# A nanobody meets a cyanobacterial acyl carrier protein

Our starting design is a 113-residue nanobody, and for now we cannot say how it sits: the prediction gives it no reliable position on its target, an acyl carrier protein from Cyanophyceae. The structures and effects on binding we will discuss are computed, presumably sensible guesses rather than measurements.

Here is the target: MSNQPLTTLEKSTITSEIVSLILANVRDIAEEQDIEISDNLDENTPLFGKHGLFDSLGLVSLVVAVEEAIADKYGVTVSLADEKAMSQKHSPYRNISSLAEYASSLIPTET

And here is the starting nanobody: QVQLQESGGGLVQAGGSLRLSCAASGNIYDLAIIGWYRQAPGKEREFVAAITLGVITLYADSVKGRFTISRDNAKNTVYLQMNSLKPEDTAVYYCASFGWEYWGQGTQVTVSS

Structure prediction before any mutation:
Amino acid sequence: MSNQPLTTLEKSTITSEIVSLILANVRDIAEEQDIEISDNLDENTPLFGKHGLFDSLGLVSLVVAVEEAIADKYGVTVSLADEKAMSQKHSPYRNISSLAEYASSLIPTET
Amino acid sequence: QVQLQESGGGLVQAGGSLRLSCAASGNIYDLAIIGWYRQAPGKEREFVAAITLGVITLYADSVKGRFTISRDNAKNTVYLQMNSLKPEDTAVYYCASFGWEYWGQGTQVTVSS
């Protein structure tokens, strides 16, 4: 092996890390807004829409918090509500997993 | 619950202008981000423009410099000013809420050469 796909492994690790920081921020925002969180909160939990945790303002608050957490953890500035996000075929804001996958696509991987 | 209604479409000659309106009813917080999309016959729906909570505007490259999105919160309305229209802009134009959960019924824009 291994001359790798280090990029693939690094991306998978980054996505998992981003899932974890989104989960933490979801819990913080839900507490602030008195939203009940199921013990089954995971990466498939819907963020927005008919069954989602948040209304538009809650989702915008989460997006801003996640952008800030990414800057703190990875040292990069990203926008999760940019033209690329608005042009996706499927909403990056549907659930935690889709948001994490979109966010990880914006983080450069080292060669 | 949010309902969105587009208006202002029509037939216009190339080089002309139209102003589309997207009137929203329901919870104003659901207007945090509103976007315009368009779909031409036989093509996939594509992003045109969006306006965010911070009044930051986003545009597809094909419309930059020609289209302007704006919002009037007192009227719960988002506008798309379309200038220098081209036949390639012919499409049904839809407004949509953040997350793509709420869509209007669409307004036809036809640009003749």

Residues are numbered sequentially along each chain, not by an antibody scheme. Every mutation is in the nanobody, and each round is built on and compared with the current lead, the best design so far.

## Round 1

We begin in CDR3 with p.Trp100Asn, and the modelled interface deteriorates. A large aromatic ring gives way to a small amide, but neither version docks convincingly, so we have no contacts to explain the result.

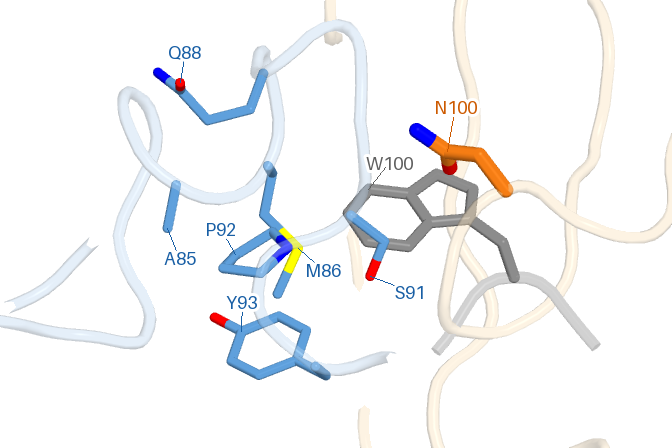
p.Trp100Asn near target Met86, Gln88, Ser91 and Tyr93, with the old side chain gray, the new one orange and target residues blue. Each close-up shows one of several predicted models, with close polar atoms joined by dashes; only those that persist from model to model count as bonds in the text.

## Round 2

The combination p.Tyr29Asp + p.Ile33Thr + p.Ile56Thr + p.Trp100Glu is predicted to be deleterious. It makes all three CDR loops more polar, possibly removing surface that could be buried, though the binding site remains uncertain.

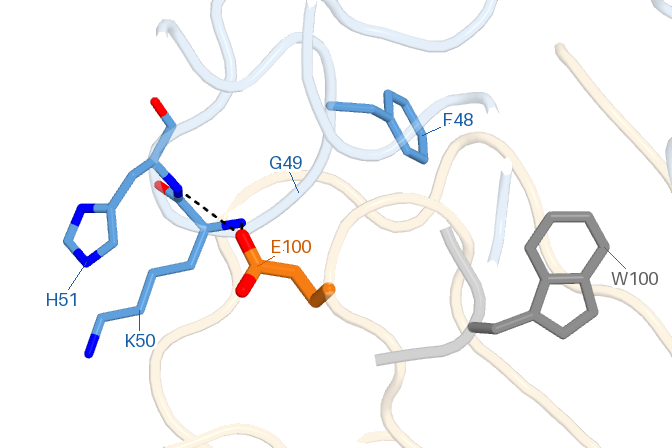
p.Trp100Glu with target Phe48, Gly49, Lys50 and His51, the old binder overlaid on the new pose.

## Round 3

With p.Tyr29Gln + p.Leu58Arg + p.Tyr59Leu + p.Phe98Trp, the modelled interaction gets weaker. CDR2 gains a positive charge and CDR3 a larger ring, but without a dependable pose we cannot single out a cause.

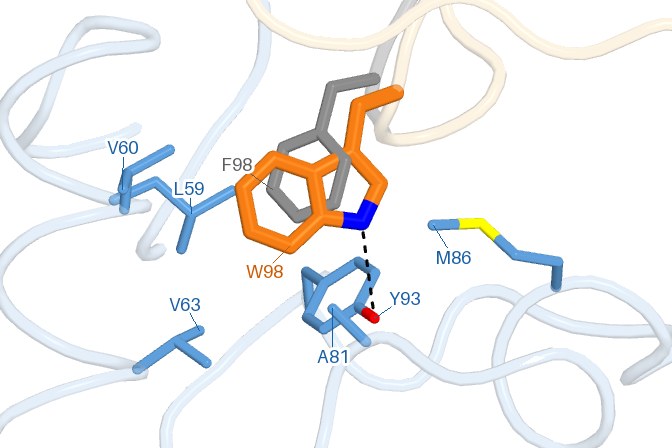
p.Phe98Trp with target Leu59, Val60, Val63, Met86 and Tyr93.

## Round 4

Next comes p.Glu101Tyr, and the modelled interface deteriorates. Trading this CDR3 carboxylate for an aromatic ring leaves the placement unresolved. The acid may be useful, although no contact here tells us so.

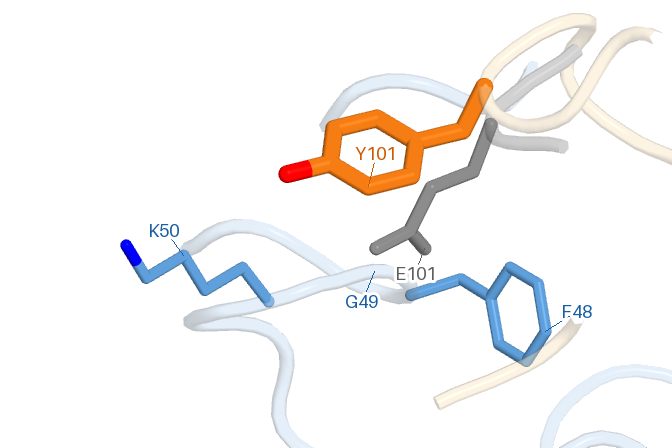
p.Glu101Tyr with target Phe48, Gly49 and Lys50.

## Round 5

For p.Tyr29Asp + p.Leu53Met + p.Gly99Pro + p.Trp100Arg, the predicted effect is deleterious. Proline restricts the CDR3 backbone where glycine allowed freedom, but that is only one candidate explanation in a complex that is still ill defined.

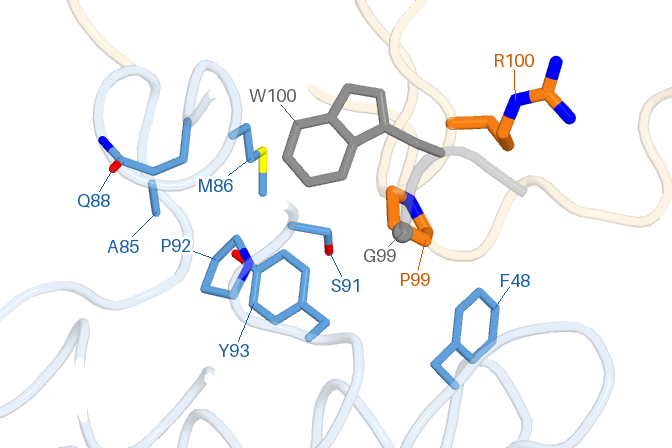
p.Trp100Arg + p.Gly99Pro with target Phe48, Met86, Ser91 and Tyr93.

## Round 6

Now take p.Leu53Arg + p.Tyr59Thr + p.Gly99Ser + p.Glu101Met: the modelled interaction weakens. Adding an arginine and removing a glutamate makes the loops more positive, and no credible docking emerges.

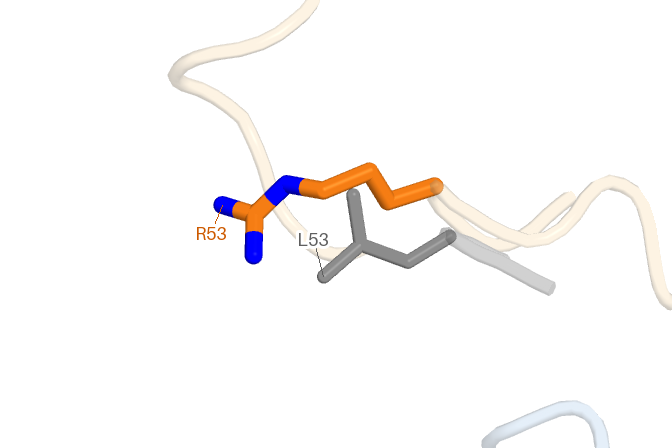
p.Leu53Arg, the old binder overlaid on the new pose, with no target residue close enough to draw.

## Round 7

The modelled interface deteriorates under p.Leu53Phe + p.Tyr59His + p.Phe98Thr + p.Glu101Lys. CDR3 loses a ring and has a charge reversed while CDR2 changes too. With the pose unsettled, we cannot separate these effects.

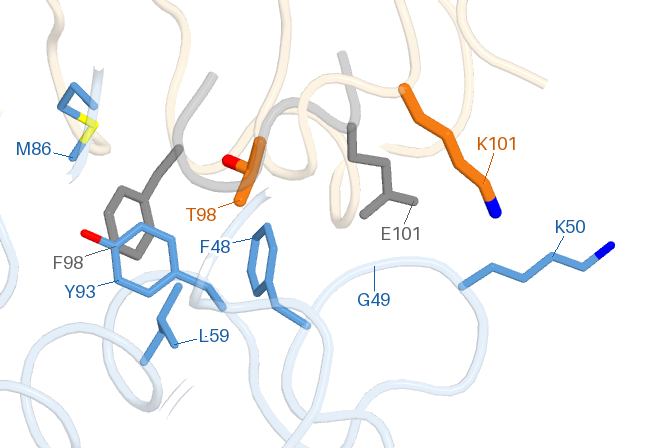
p.Phe98Thr + p.Glu101Lys with target Phe48, Lys50, Leu59, Met86 and Tyr93.

## Round 8

The set p.Asp30Gly + p.Ala32Tyr + p.Leu58Asn + p.Phe98Ser is predicted to be deleterious. CDR1 acquires a bulky ring as the other loops give up hydrophobic side chains. Again, there are no trustworthy contacts to interpret.

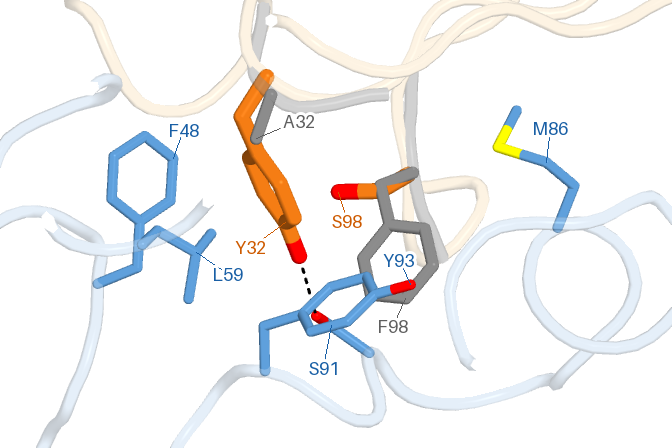
p.Ala32Tyr + p.Phe98Ser with target Phe48, Leu59, Met86 and Tyr93, the old binder overlaid on the new pose.

## Round 9

On its own, p.Leu53Lys weakens the modelled interaction. We might infer that this CDR2 position prefers leucine to a charged side chain, though we have no firm structure to show why.

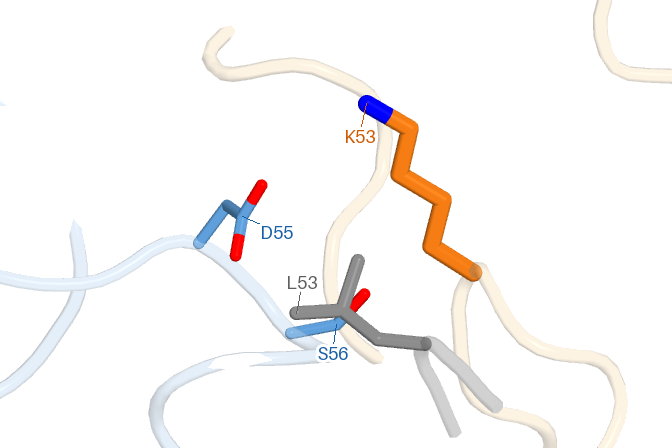
p.Leu53Lys with target Asp55 and Ser56, the old binder overlaid on the new pose.

## Round 10

Further along CDR2 we have p.Leu58Asn, and the modelled interface deteriorates. Asparagine is close to leucine in size but polar, so lost hydrophobicity may matter. The placement is too uncertain to confirm it.

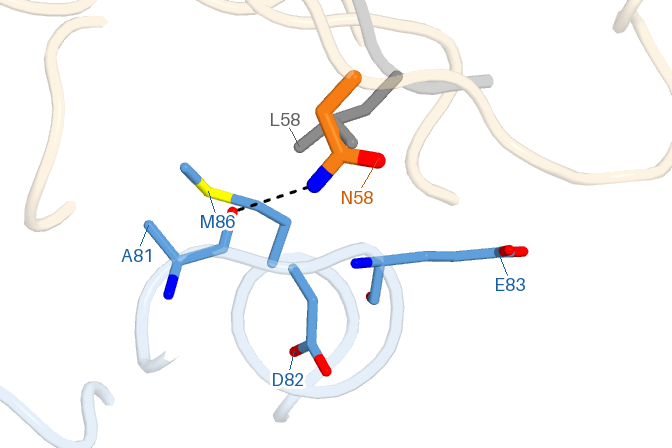
p.Leu58Asn with target Ala81, Asp82, Glu83 and Met86.

## Round 11

In CDR1, p.Ala32Pro is predicted to be neutral. Constraining the backbone here does not settle the nanobody on the target, and the starting design remains the current lead.

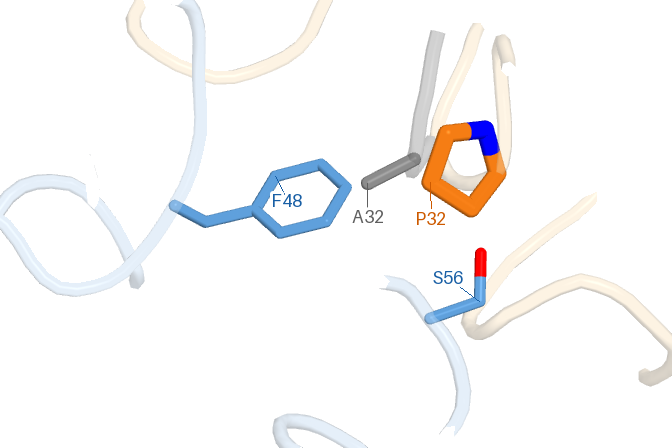
p.Ala32Pro with target Phe48 and Ser56, the old binder overlaid on the new pose.

## Round 12

With p.Asp30Gln + p.Ala50Tyr + p.Tyr59Lys + p.Phe98Glu, the modelled interaction gets weaker. Lysine and glutamate each replace an aromatic ring, and the small Ala50 becomes bulky. No clear pose appears to help us apportion the loss.

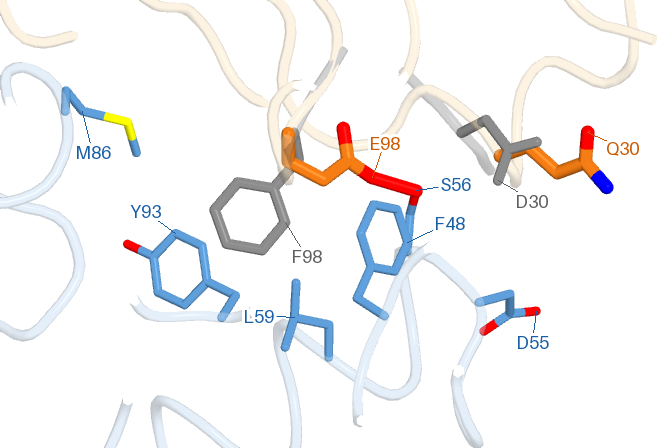
p.Phe98Glu + p.Asp30Gln with target Phe48, Asp55, Leu59, Met86 and Tyr93.

## Round 13

Now p.Thr52Val, in CDR2, and the modelled interface improves. Where we had no reliable placement, we now have a defined pose, with the nanobody's Val52 resting against Met86 on a target helix.

Notice how small the change is. Valine has nearly the shape of threonine, with a methyl in place of the hydroxyl. A hydroxyl is costly to bury without a hydrogen-bond partner, so the methyl plausibly makes a better neighbour for methionine. This design becomes the current lead.

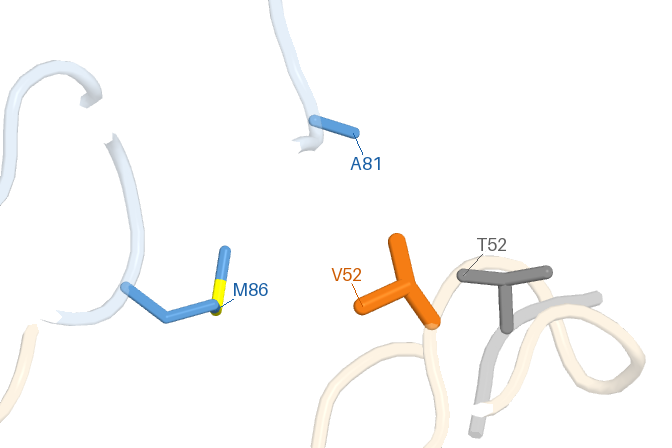
p.Thr52Val with target Ala81 and Met86.

## Round 14

The combination p.Tyr29Asp + p.Leu53Phe + p.Leu58Val + p.Gly99Ala is predicted to be beneficial. The pose shifts. Leu53 touched only the target's Val60, whereas Phe53 spreads across Leu59, Val60, Val63 and Tyr93, a hydrophobic patch well suited to a broad ring. Val58 keeps leucine's contact with target Asp82 and adds Glu83 and Met86.

In CDR3, Gly99 merely grazed target Phe48 and Ser91, while Ala99 sits against Phe48. The nanobody's Phe98 picks up target Gln88, Ser91 and Pro92, as its Trp100 lets go of Met86 and Ser91. Position 29 has no consistent target contact before or after.

Broader packing probably explains the gain, but we cannot credit any one mutation. All four go into the current lead.

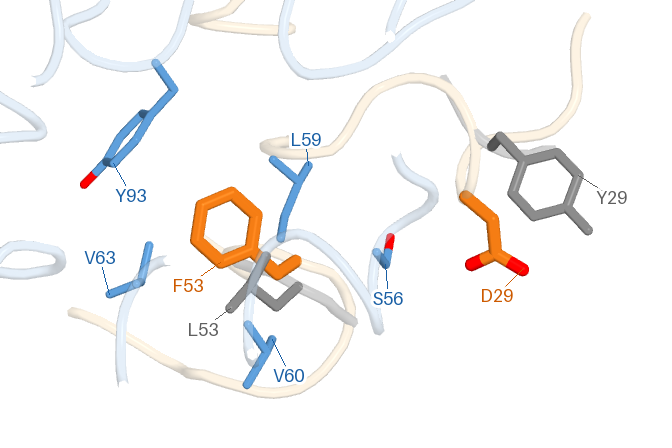
p.Leu53Phe + p.Tyr29Asp with target Leu59, Val60, Val63 and Tyr93, the old binder overlaid on the new pose.

## Round 15

With p.Trp100Asp, the modelled interface is essentially unchanged. Tryptophan lay against Phe48 and Gly49 in a target loop, and aspartate makes no lasting contact. Apparently the large ring contributes little overall in this pose. The current lead stays as it is, with Trp100.

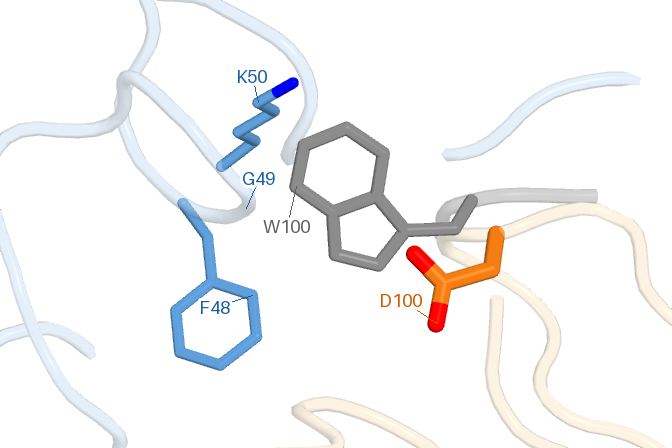
p.Trp100Asp with target Phe48, Gly49 and Lys50.

## Round 16

Back in CDR1, p.Ala32Val strengthens the modelled interaction. Alanine reached only the target's Phe48, while valine spans Phe48 and Leu59. The nanobody's Phe98 also gains contact with target Tyr93.

The added methyl groups seem to fill space between a target loop and the helix beside Phe53, making the hydrophobic contact more continuous. We carry Val32 forward.

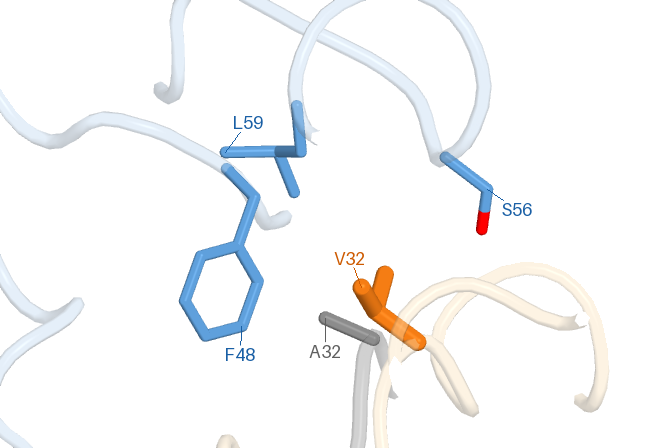
p.Ala32Val with target Phe48, Ser56 and Leu59.

## Round 17

Under p.Phe53Leu + p.Ile56Val + p.Tyr59Trp + p.Ala99Val, the modelled interface deteriorates sharply. Leu53 holds on to target Leu59 and Val60 but falls short of Val63 and Tyr93. Val99 loses alanine's contact with target Phe48 and only brushes Ser91 and Arg94. Val56 gives up a faint touch on target Ala81, and Trp59, like the tyrosine before it, just skims Glu83.

Elsewhere, the nanobody's Val32 parts from target Leu59, its Trp100 from Gly49, and its Asp61 loses a backbone hydrogen bond to Glu83. Too little side chain at 53 and too much at 99 is a reasonable reading, though neither is tested alone. We keep the current lead.

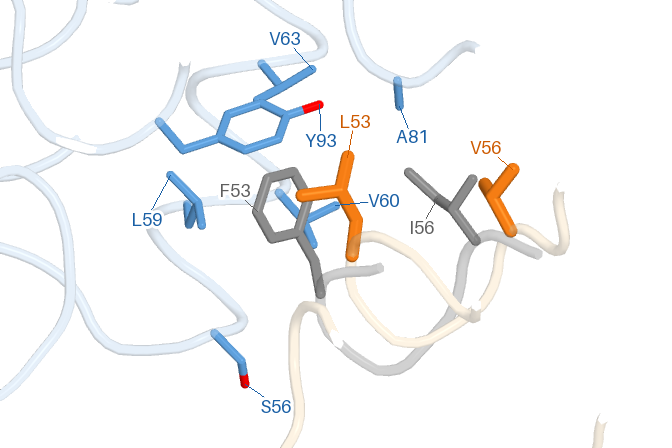
p.Phe53Leu + p.Ile56Val with target Leu59, Val60, Val63, Ala81 and Tyr93.

## Round 18

The single mutation p.Val58His is predicted to be strongly deleterious. Valine lay against target Asp82, Glu83 and Met86. Histidine retains the acidic neighbours and forms a hydrogen bond to the backbone of target Ala81, but it loses Met86, and the pose shifts.

The nanobody's Phe53 now meets target Ala81 and leaves Tyr93, Val32 loses Leu59, and the backbone hydrogen bond from Asp61 to Glu83 disappears. The larger, polar ring seems to gain its hydrogen bond at the expense of the fit across the interface. Val58 stays.

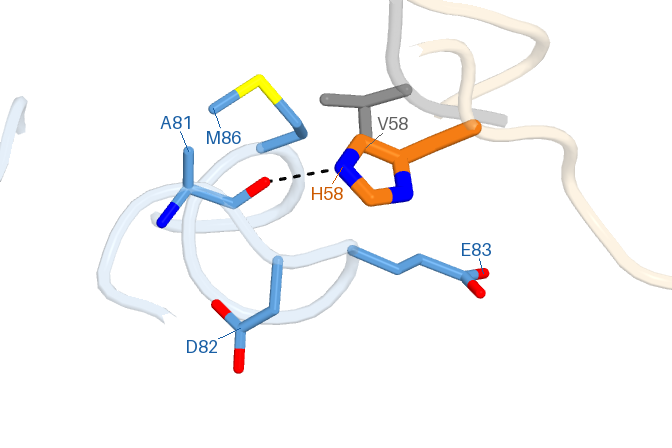
p.Val58His with target Ala81, Asp82, Glu83 and Met86.

## Round 19

We return to p.Trp100Asn, and the modelled interface improves. In the current lead, tryptophan covers target Phe48, Gly49 and Lys50, whereas asparagine touches just Phe48. The gains are next door: the nanobody's Ala99 forms a backbone hydrogen bond to target Ser91, and its Glu101 makes a hydrogen bond to the Ser91 backbone and a salt bridge with target Arg94.

Perhaps removing the ring lets CDR3 settle against this loop. Size cannot be the whole story, since aspartate was neutral; the uncharged amide may better preserve the Phe48 contact. And remember that this same mutation was predicted to be deleterious in round 1, before there was a defined pose, so its value depends on the surrounding design. We keep Asn100.

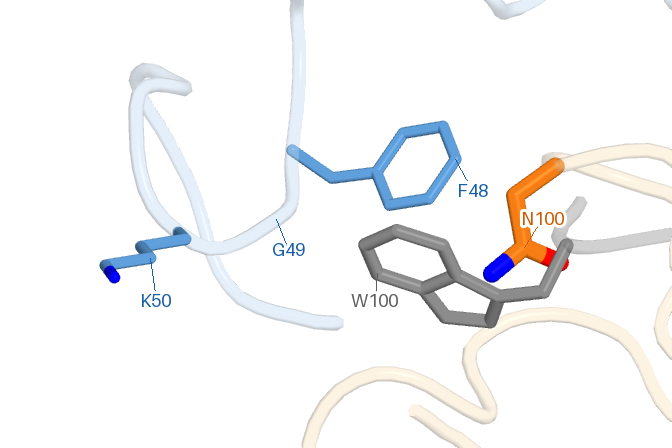
p.Trp100Asn with target Phe48, Gly49 and Lys50.

## What this target wants

The best design overall carries p.Tyr29Asp + p.Ala32Val + p.Thr52Val + p.Leu53Phe + p.Leu58Val + p.Gly99Ala + p.Trp100Asn. Its modelled interaction is far stronger than at the start, and the interface is predicted with confidence.

Its sequence is: QVQLQESGGGLVQAGGSLRLSCAASGNIDDLVIIGWYRQAPGKEREFVAAIVFGVITVYADSVKGRFTISRDNAKNTVYLQMNSLKPEDTAVYYCASFANEYWGQGTQVTVSS

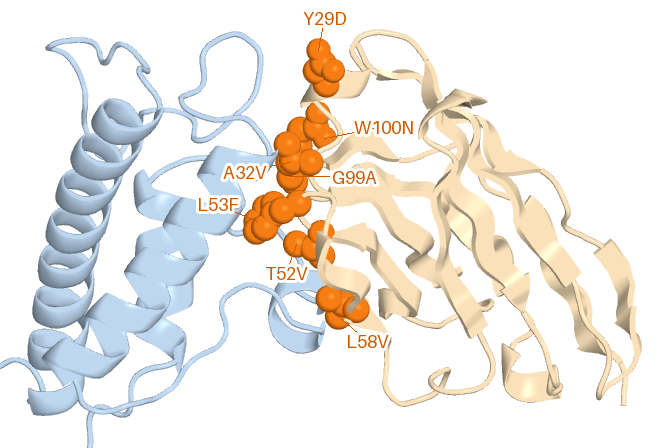
The whole final complex, target pale blue and nanobody pale orange, with side chains that differ from the start as orange spheres.

The predictions favor, first, a nonpolar surround for the target's Met86. The nanobody supplies Val52, Ile33 and Phe98, together with framework Phe47 and Tyr37, the last also hydrogen-bonding to the Met86 backbone. Phe98 extends onto target Gln88, Ser91, Pro92 and Tyr93.

Second, they favor covering the target's hydrophobic patch: an aromatic ring at nanobody position 53 over Leu59, Val60, Val63 and Tyr93, and a compact branched side chain at 32 between Phe48 and Leu59. Valine also suits position 58, beside target Asp82 and Glu83. The nanobody's Asp61 makes a backbone hydrogen bond to Glu83, despite their like charges lying close.

Third, they favor modest side chains in CDR3, Ala99 and Asn100, against target Phe48, followed by an acid at 101 that engages target His90, Ser91 and Arg94.

As for what to avoid, the predictions argue against histidine at nanobody position 58 and against restoring the hydroxyl at 52. More tentatively, they disfavor a positive charge or a smaller side chain at 53, extra bulk at 99, and losing Phe98 or Glu101, since that evidence comes from combined mutations or uncertain poses.